Designing a minibinder against Pedobacter TonB

The target is the protein TonB from Pedobacter, or possibly one domain of it: MKKLMIFGCLTAATLFACTNTDKPKEPVSSDTMTVTEKIPEPITKDTSKVYDFVALDSQPSFPGGTHGFYEYLRTNLKYPPMAIKNNTEGKVYVSFVVETDGSLSDIKIDRKLGAGTDEEAVRVLKKSPKWIPGKYKGEVVRTKFNIPISFTLTDKKA

The starting design is a 71-residue minibinder: NKAKLKELIRKFKRNERKYAREFREALREYIKNAKKGKDTRDDMMYMMQMMDMMEMQMDIMREAIKKVAAQ

Predicted structure:
């Protein structure tokens, strides 16, 4: 079987191979600022900016890094019964905001798989321990982050 | 803005090296377990899932670069 280590020499060459499903670049809901430099804001204003992880100096991460996250998934992800029945396998593509306190918010499914897997991906992320938040120029910031969650029937929980 | 584009490209390359380092660490763990005669299926699954995550995130970074370059 061939090695899976192709990314090292193809990093620049694969720029065009994508069918590129990067669609909704409307990440932030609203940034309506009210007015004043001081505390008297009469408005329901959200002053918190959400940074895209591409511009960060330090990316958000799960405790224990990438390995810790996939260990969390391996032990906590429950294969939906309908997905088992239908032999549904694949990836659910999710996005969420890592808050400055490490909690996850605004969990969205960017690409569905079906058969209950989309709901399971959301459930397991809602129960996630706090993440290490991202940093930009020395400051902890709110960060939009994107991951695939894989459902493979070779897991013993299947 | 050329300065913004250069900074994004520099961060892209830095993240690429970070991902390569993480993959090499996963590969070391796979080899270590294989030498001990342990089941390495989970290590291989982890490496595949890491490659999927890296690919997705690098694609997002490439798209961000393309958008700045088109301005």
């Amino acid at each position: 079987m061939k090695k899976l280590m192709i990314f090292g020499c193809l990093t620049a060459a694969t720029l065009f191979a994508c069918t590129n499903t990067d669609k909704p670049k409307e990440p932030v809901s609203s940034d309506t600022m009210t007015v004043t430099e001081k505390i008297p804001e009469p408005i329901t204003k959200d002053t918190s900016k959400v940074y895209d992880f591409v511009a960060l100096d330090s990316q958000p991460s799960f405790p224990g890094g990438t390995h810790g996250f996939y260990e969390y998934l391996r032990t906590n992800l429950k294969y939906p019964p309908m997905a088992i029945k239908n032999n549904t396998e694949g990836k659910v593509y999710v996005s969420f905001v890592v808050e400055t306190d490490g909690s996850l918010s605004d969990i969205k499914i960017d690409r569905k798989l079906g058969a209950g897997t989309d709901e399971e991906a959301v459930r397991v992320l809602k129960k996630s321990p706090k993440w290490i938040p991202g940093k930009y120029k020395g400051e902890v910031v709110r960060t939009k982050f994107n991951i695939p969650i894989s459902f493979t029937l070779t897991d013993k929980k299947a | 803005n050329k300065a913004k584009l250069k900074e994004l490209i520099r961060k892209f390359k830095r993240n690429e090296r970070k991902y390569a380092r993480e993959f090499r660490e996963a590969l070391r763990e796979y080899i270590k377990n294989a030498k001990k005669g342990k089941d390495t299926r989970d290590d291989m699954m982890y490496m595949m899932q890491m490659m999927d995550m890296m690919e997705m995130q690098m694609d997002i970074m490439r798209e961000a670069i393309k958008k700045v370059a088109a301005q």

Helix 2 of the binder supplies most of the interface, lying across the target's strand residues K91, Y93 and F145 to P148, its helical residues F53 and V54, and its helical T66, H67, Y70 and R74. Binder helix 1 reaches target A55, D57 and T66.

All structures and outcomes here are computed predictions, untested by experiment. Each variant is built on and compared with the template, the best design so far. Replacements always refer to the binder.

1. Q: What does reversing a charge in helix 2 with D42R do?

A: Predicted affinity is lower. D42 forms a salt bridge with target R74, whereas the variant cannot be placed reliably on the target. Losing the acidic partner of R74 is a likely cause.

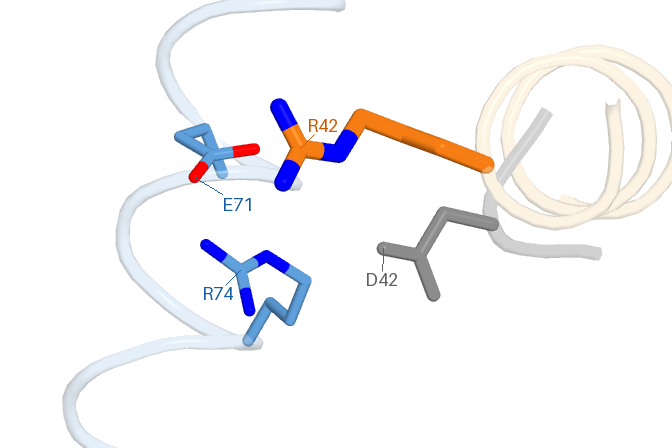
D42R near target E71 and R74, with the old side chain gray, the new one orange and target residues blue. In every panel, a dashed line is a polar contact in that particular model; the discussion ignores those that don't recur across predictions.

2. Q: How does M45K, a turn further along helix 2, fare?

A: It scores below the template. M45 rests against target T152, while lysine only grazes Y70, T152 and T154. The binder shifts, gaining some contacts but losing the packing of its Q49, Q57 and M61 on target Y70, F145 and F53, respectively. Those losses may outweigh the gains.

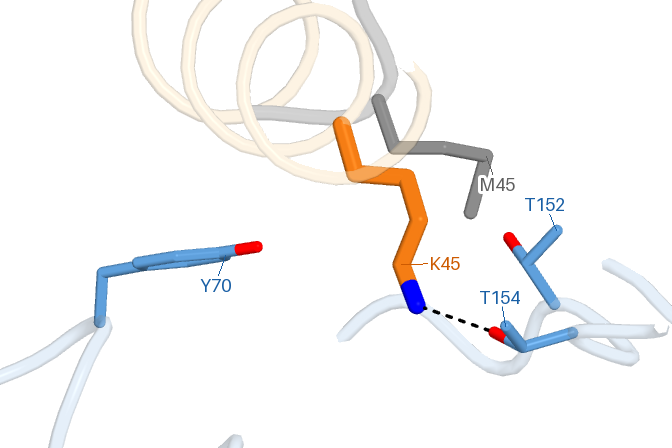
M45K near target Y70, T152 and T154, with the old binder overlaid on the new pose.

3. Q: What if position 42 becomes hydrophobic, through D42L?

A: The variant ranks far worse. No dependable pose emerges, so its contacts are unknown, but leucine has no charge with which to replace the salt bridge to target R74.

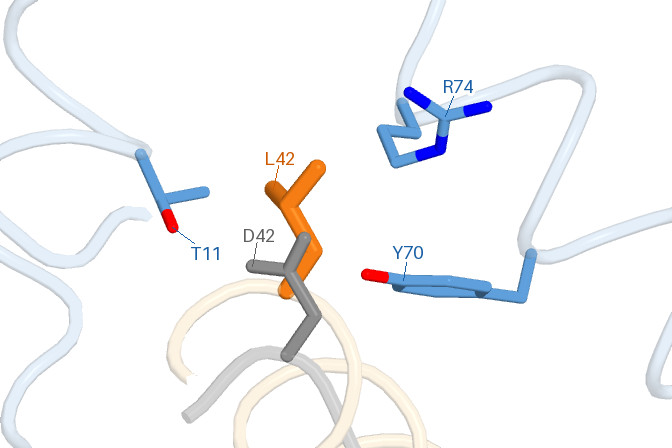
D42L with target T11, Y70 and R74.

4. Q: What follows from Q57H in helix 2?

A: It is predicted to strengthen binding and becomes the template. Like glutamine, histidine packs against target F53 and F145 and hydrogen-bonds to the N146 backbone. Its flat ring may suit these aromatic neighbours better. The pose also moves: binder N15 gains a hydrogen bond to target Q59, and binder A64 leaves target V54.

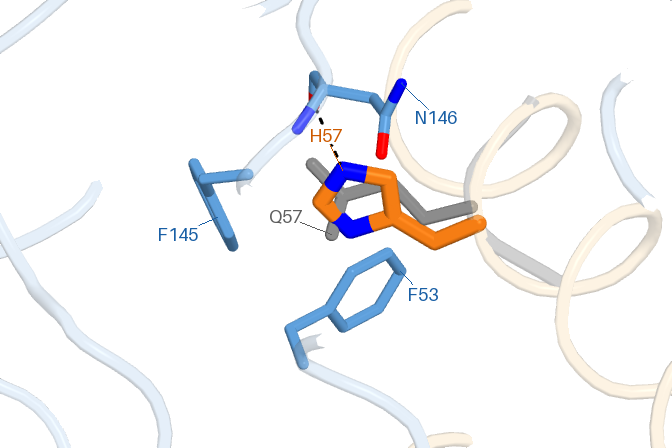
Q57H, overlaid in the new pose, with target F53, F145 and N146.

5. Q: How does E16F, in helix 1, compare?

A: Predicted affinity is far lower. E16 only brushes target L4, and the variant has no trustworthy pose. So slight a contact does not explain so large a drop.

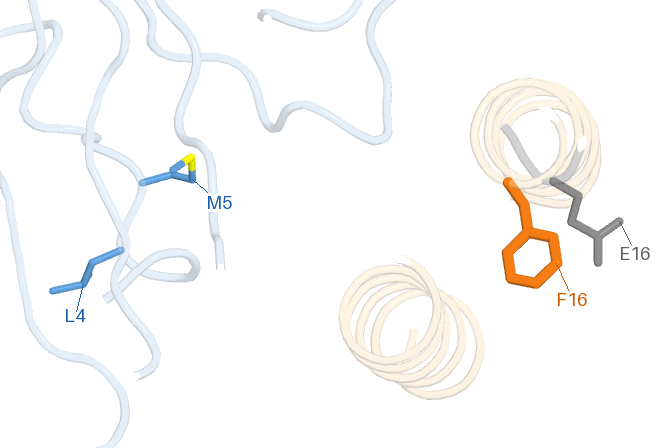
E16F near target L4 and M5.

6. Q: And what does phenylalanine do in helix 2, as M61F?

A: This variant scores above the template and takes its place, keeping H57. In the outgoing template M61 packs only on target V54; in the adjusted pose, F61 meets both F53 and V54. The broad ring probably covers this hydrophobic patch more fully.

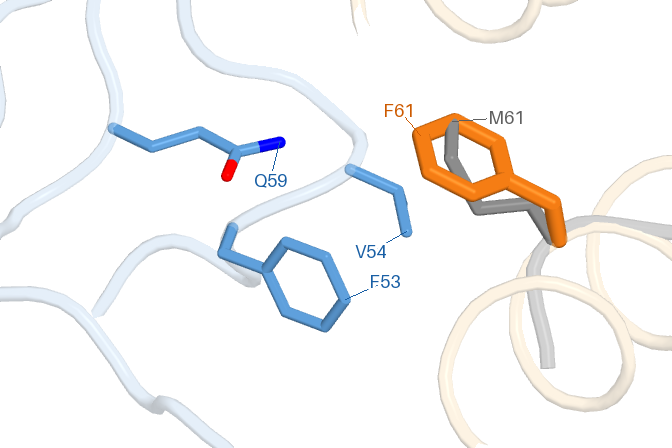
M61F, overlaid in the new pose, with target F53, V54 and Q59.

7. Q: What happens next door with I60Q?

A: It is predicted to weaken binding. Glutamine keeps isoleucine's contacts with target F53 and N146 and adds a hydrogen bond to N146. That bond may not repay the cost of taking an amide out of water to sit beside F53.

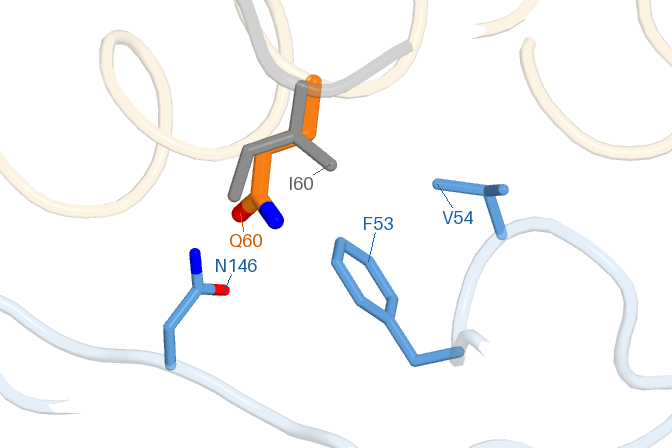
I60Q with target F53, V54 and N146.

8. Q: Where does Q49L, a polar-to-hydrophobic replacement in helix 2, rank?

A: It ranks worse. Both side chains lie against target Y70, and the shifted binder even adds a hydrogen bond from D42 and packing from M45 to that tyrosine. The contacts offer no clear explanation.

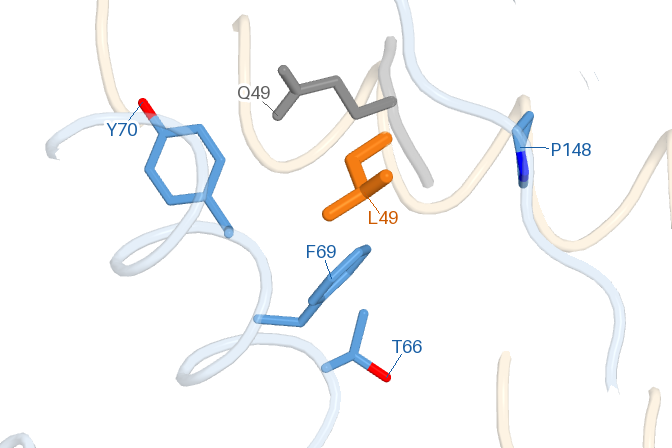
Q49L, overlaid in the new pose, with target T66, F69, Y70 and P148.

9. Q: What is the effect of A34V in helix 1?

A: Predicted affinity is about the same, so the template stays. Although the pose moves, neither alanine nor the bulkier valine holds a contact with the target.

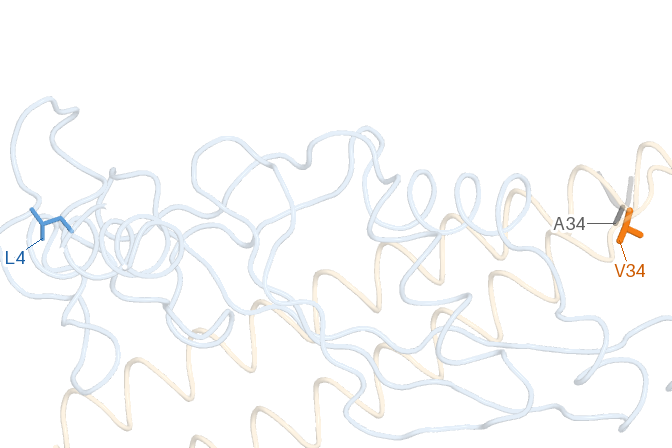
A34V near target L4.

10. Q: What comes of adding a hydroxyl to helix 1 with F12Y?

A: The variant scores roughly level with the template and is not kept. The binder repositions, but neither ring consistently touches the target, so the hydroxyl apparently finds no partner there.

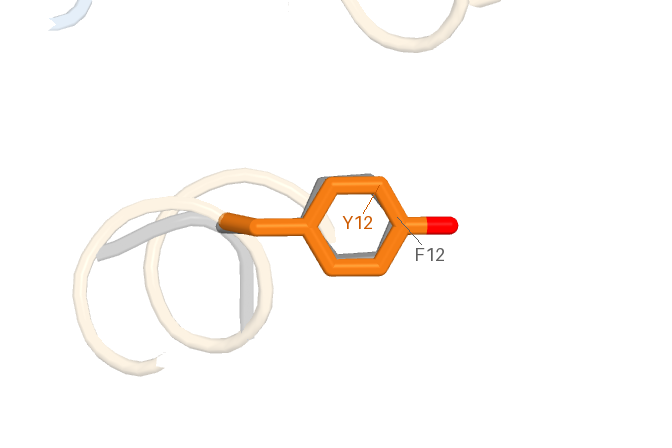
F12Y, overlaid in the new pose, with no target residue close enough to draw.

11. Q: How does M45K fare on the template carrying H57 and F61?

A: It ranks about the same and is not adopted. Here M45 has no stable target contact, while lysine, in a shifted pose, packs against target D155 and forms a salt bridge with it. Unlike in variant 2, no packing is lost elsewhere, which may explain the difference. A new salt bridge need not bring a gain.

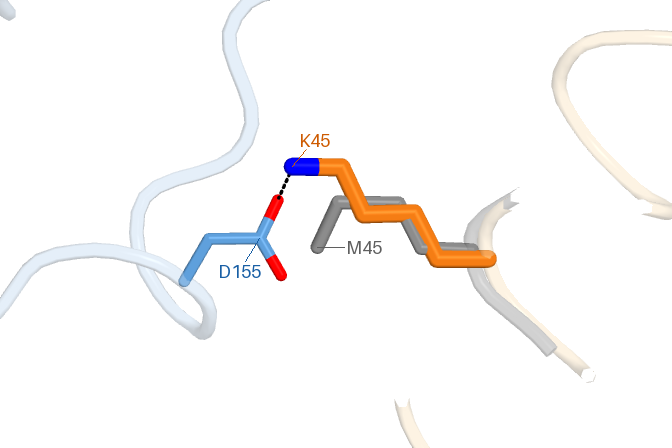
M45K with target D155.

12. Q: What does removing a positive charge from helix 1 with K35V do?

A: Predicted binding is essentially unchanged, and the template stands. Neither residue engages the target steadily. A change of pose brings binder M45 against target T152, without evident benefit.

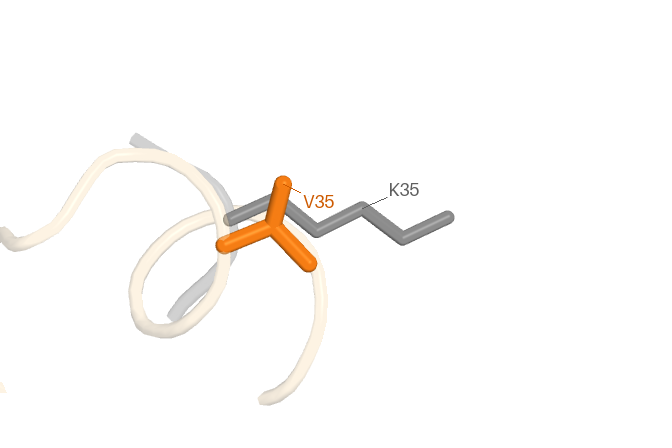
K35V, overlaid in the new pose, with no target residue near enough to show.

13. Q: What about E25P, also in helix 1?

A: It is predicted to impair binding. Neither residue has a lasting target contact, but proline lacks the backbone NH that helices use for hydrogen bonding and may distort this one. The pose changes, with binder M45 meeting target Y70 as binder Q49 leaves it.

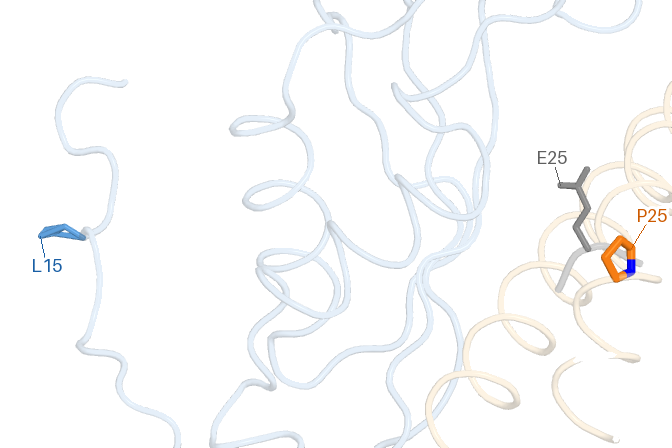
E25P near target L15.

14. Q: How does E29A, one turn along, compare?

A: It scores about even with the template, which is retained. The pose shifts, but glutamate has no persistent target contact to lose, and alanine gains none.

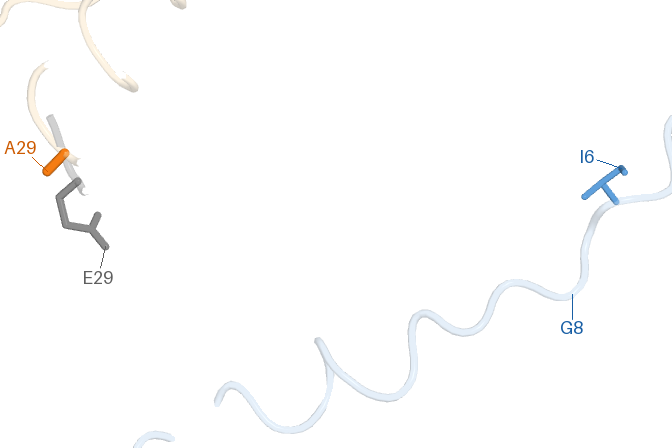
E29A near target I6 and G8.

15. Q: What happens when H57I puts an aliphatic side chain at position 57?

A: Predicted affinity is much lower. Isoleucine still touches target F53 but loses F145 and the hydrogen bond to the N146 backbone. As the binder moves, its N15 also loses target Q59. Glutamine and histidine can both make that backbone bond, suggesting that hydrophobic bulk alone is insufficient here.

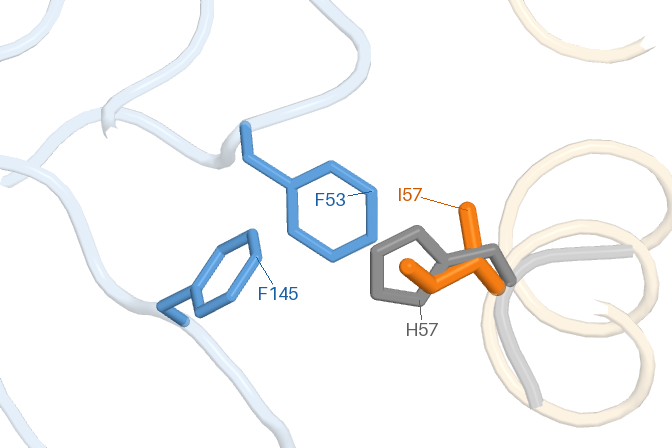
H57I, overlaid in the new pose, with target F53 and F145.

16. Q: What does D42V, with its small branched side chain, do in helix 2?

A: It scores far below the template. Valine packs against target R74, as aspartate does, but cannot form the salt bridge. In the altered pose, binder M45 gains target Y70, while binder Y46 loses its packing on target T66 and its hydrogen bond to the H67 backbone. Every replacement tried at 42 removes the negative charge, the likeliest common cause.

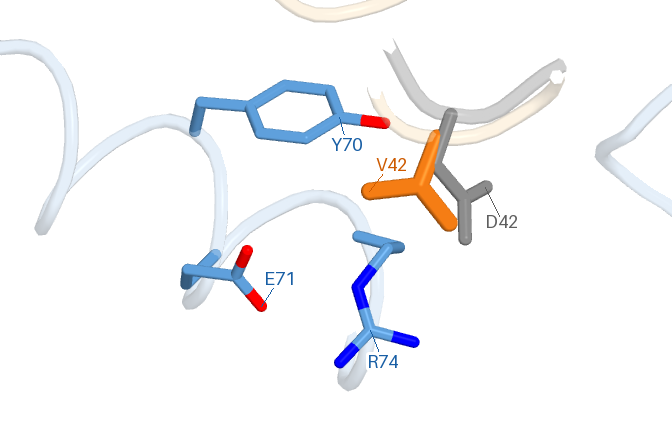
D42V, overlaid in the new pose, with target Y70, E71 and R74.

The best design carries Q57H and M61F, ranks far better than the start and has a confidently predicted interface: NKAKLKELIRKFKRNERKYAREFREALREYIKNAKKGKDTRDDMMYMMQMMDMMEMHMDIFREAIKKVAAQ

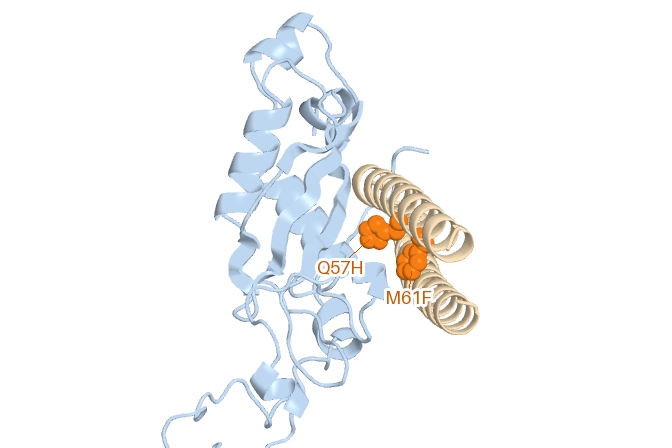
The final complex, with the target pale blue, the binder pale orange and side chains that differ from the start as orange spheres.

What, then, does this target want? Along binder helix 2, the predictions favor aspartate at 42 opposite target R74, and a cluster around target F53: histidine at 57, which also reaches target F145 and the N146 backbone, hydrophobic isoleucine at 60, and phenylalanine at 61, which also covers target V54. At 49, against target Y70, they prefer glutamine to leucine.

Other positions carry the modelled interface but are untested by replacement. Binder Y46 lies against target T66, H67 and Y70, binder D52 pairs with target K91, and binder M53 and M56 cover target I147 and P148. From helix 1, L8 meets target V54, while K11, R14, N15 and E22 make polar contacts with target A55 to D57, Q59 and T66.

The predictions argue against removing the charge at 42 or the hydrogen bond at 57, and against glutamine at 60, proline at 25 or phenylalanine at 16. The replacements tried at 12, 29, 34 and 35 change little, and an added contact is no guarantee of higher predicted affinity.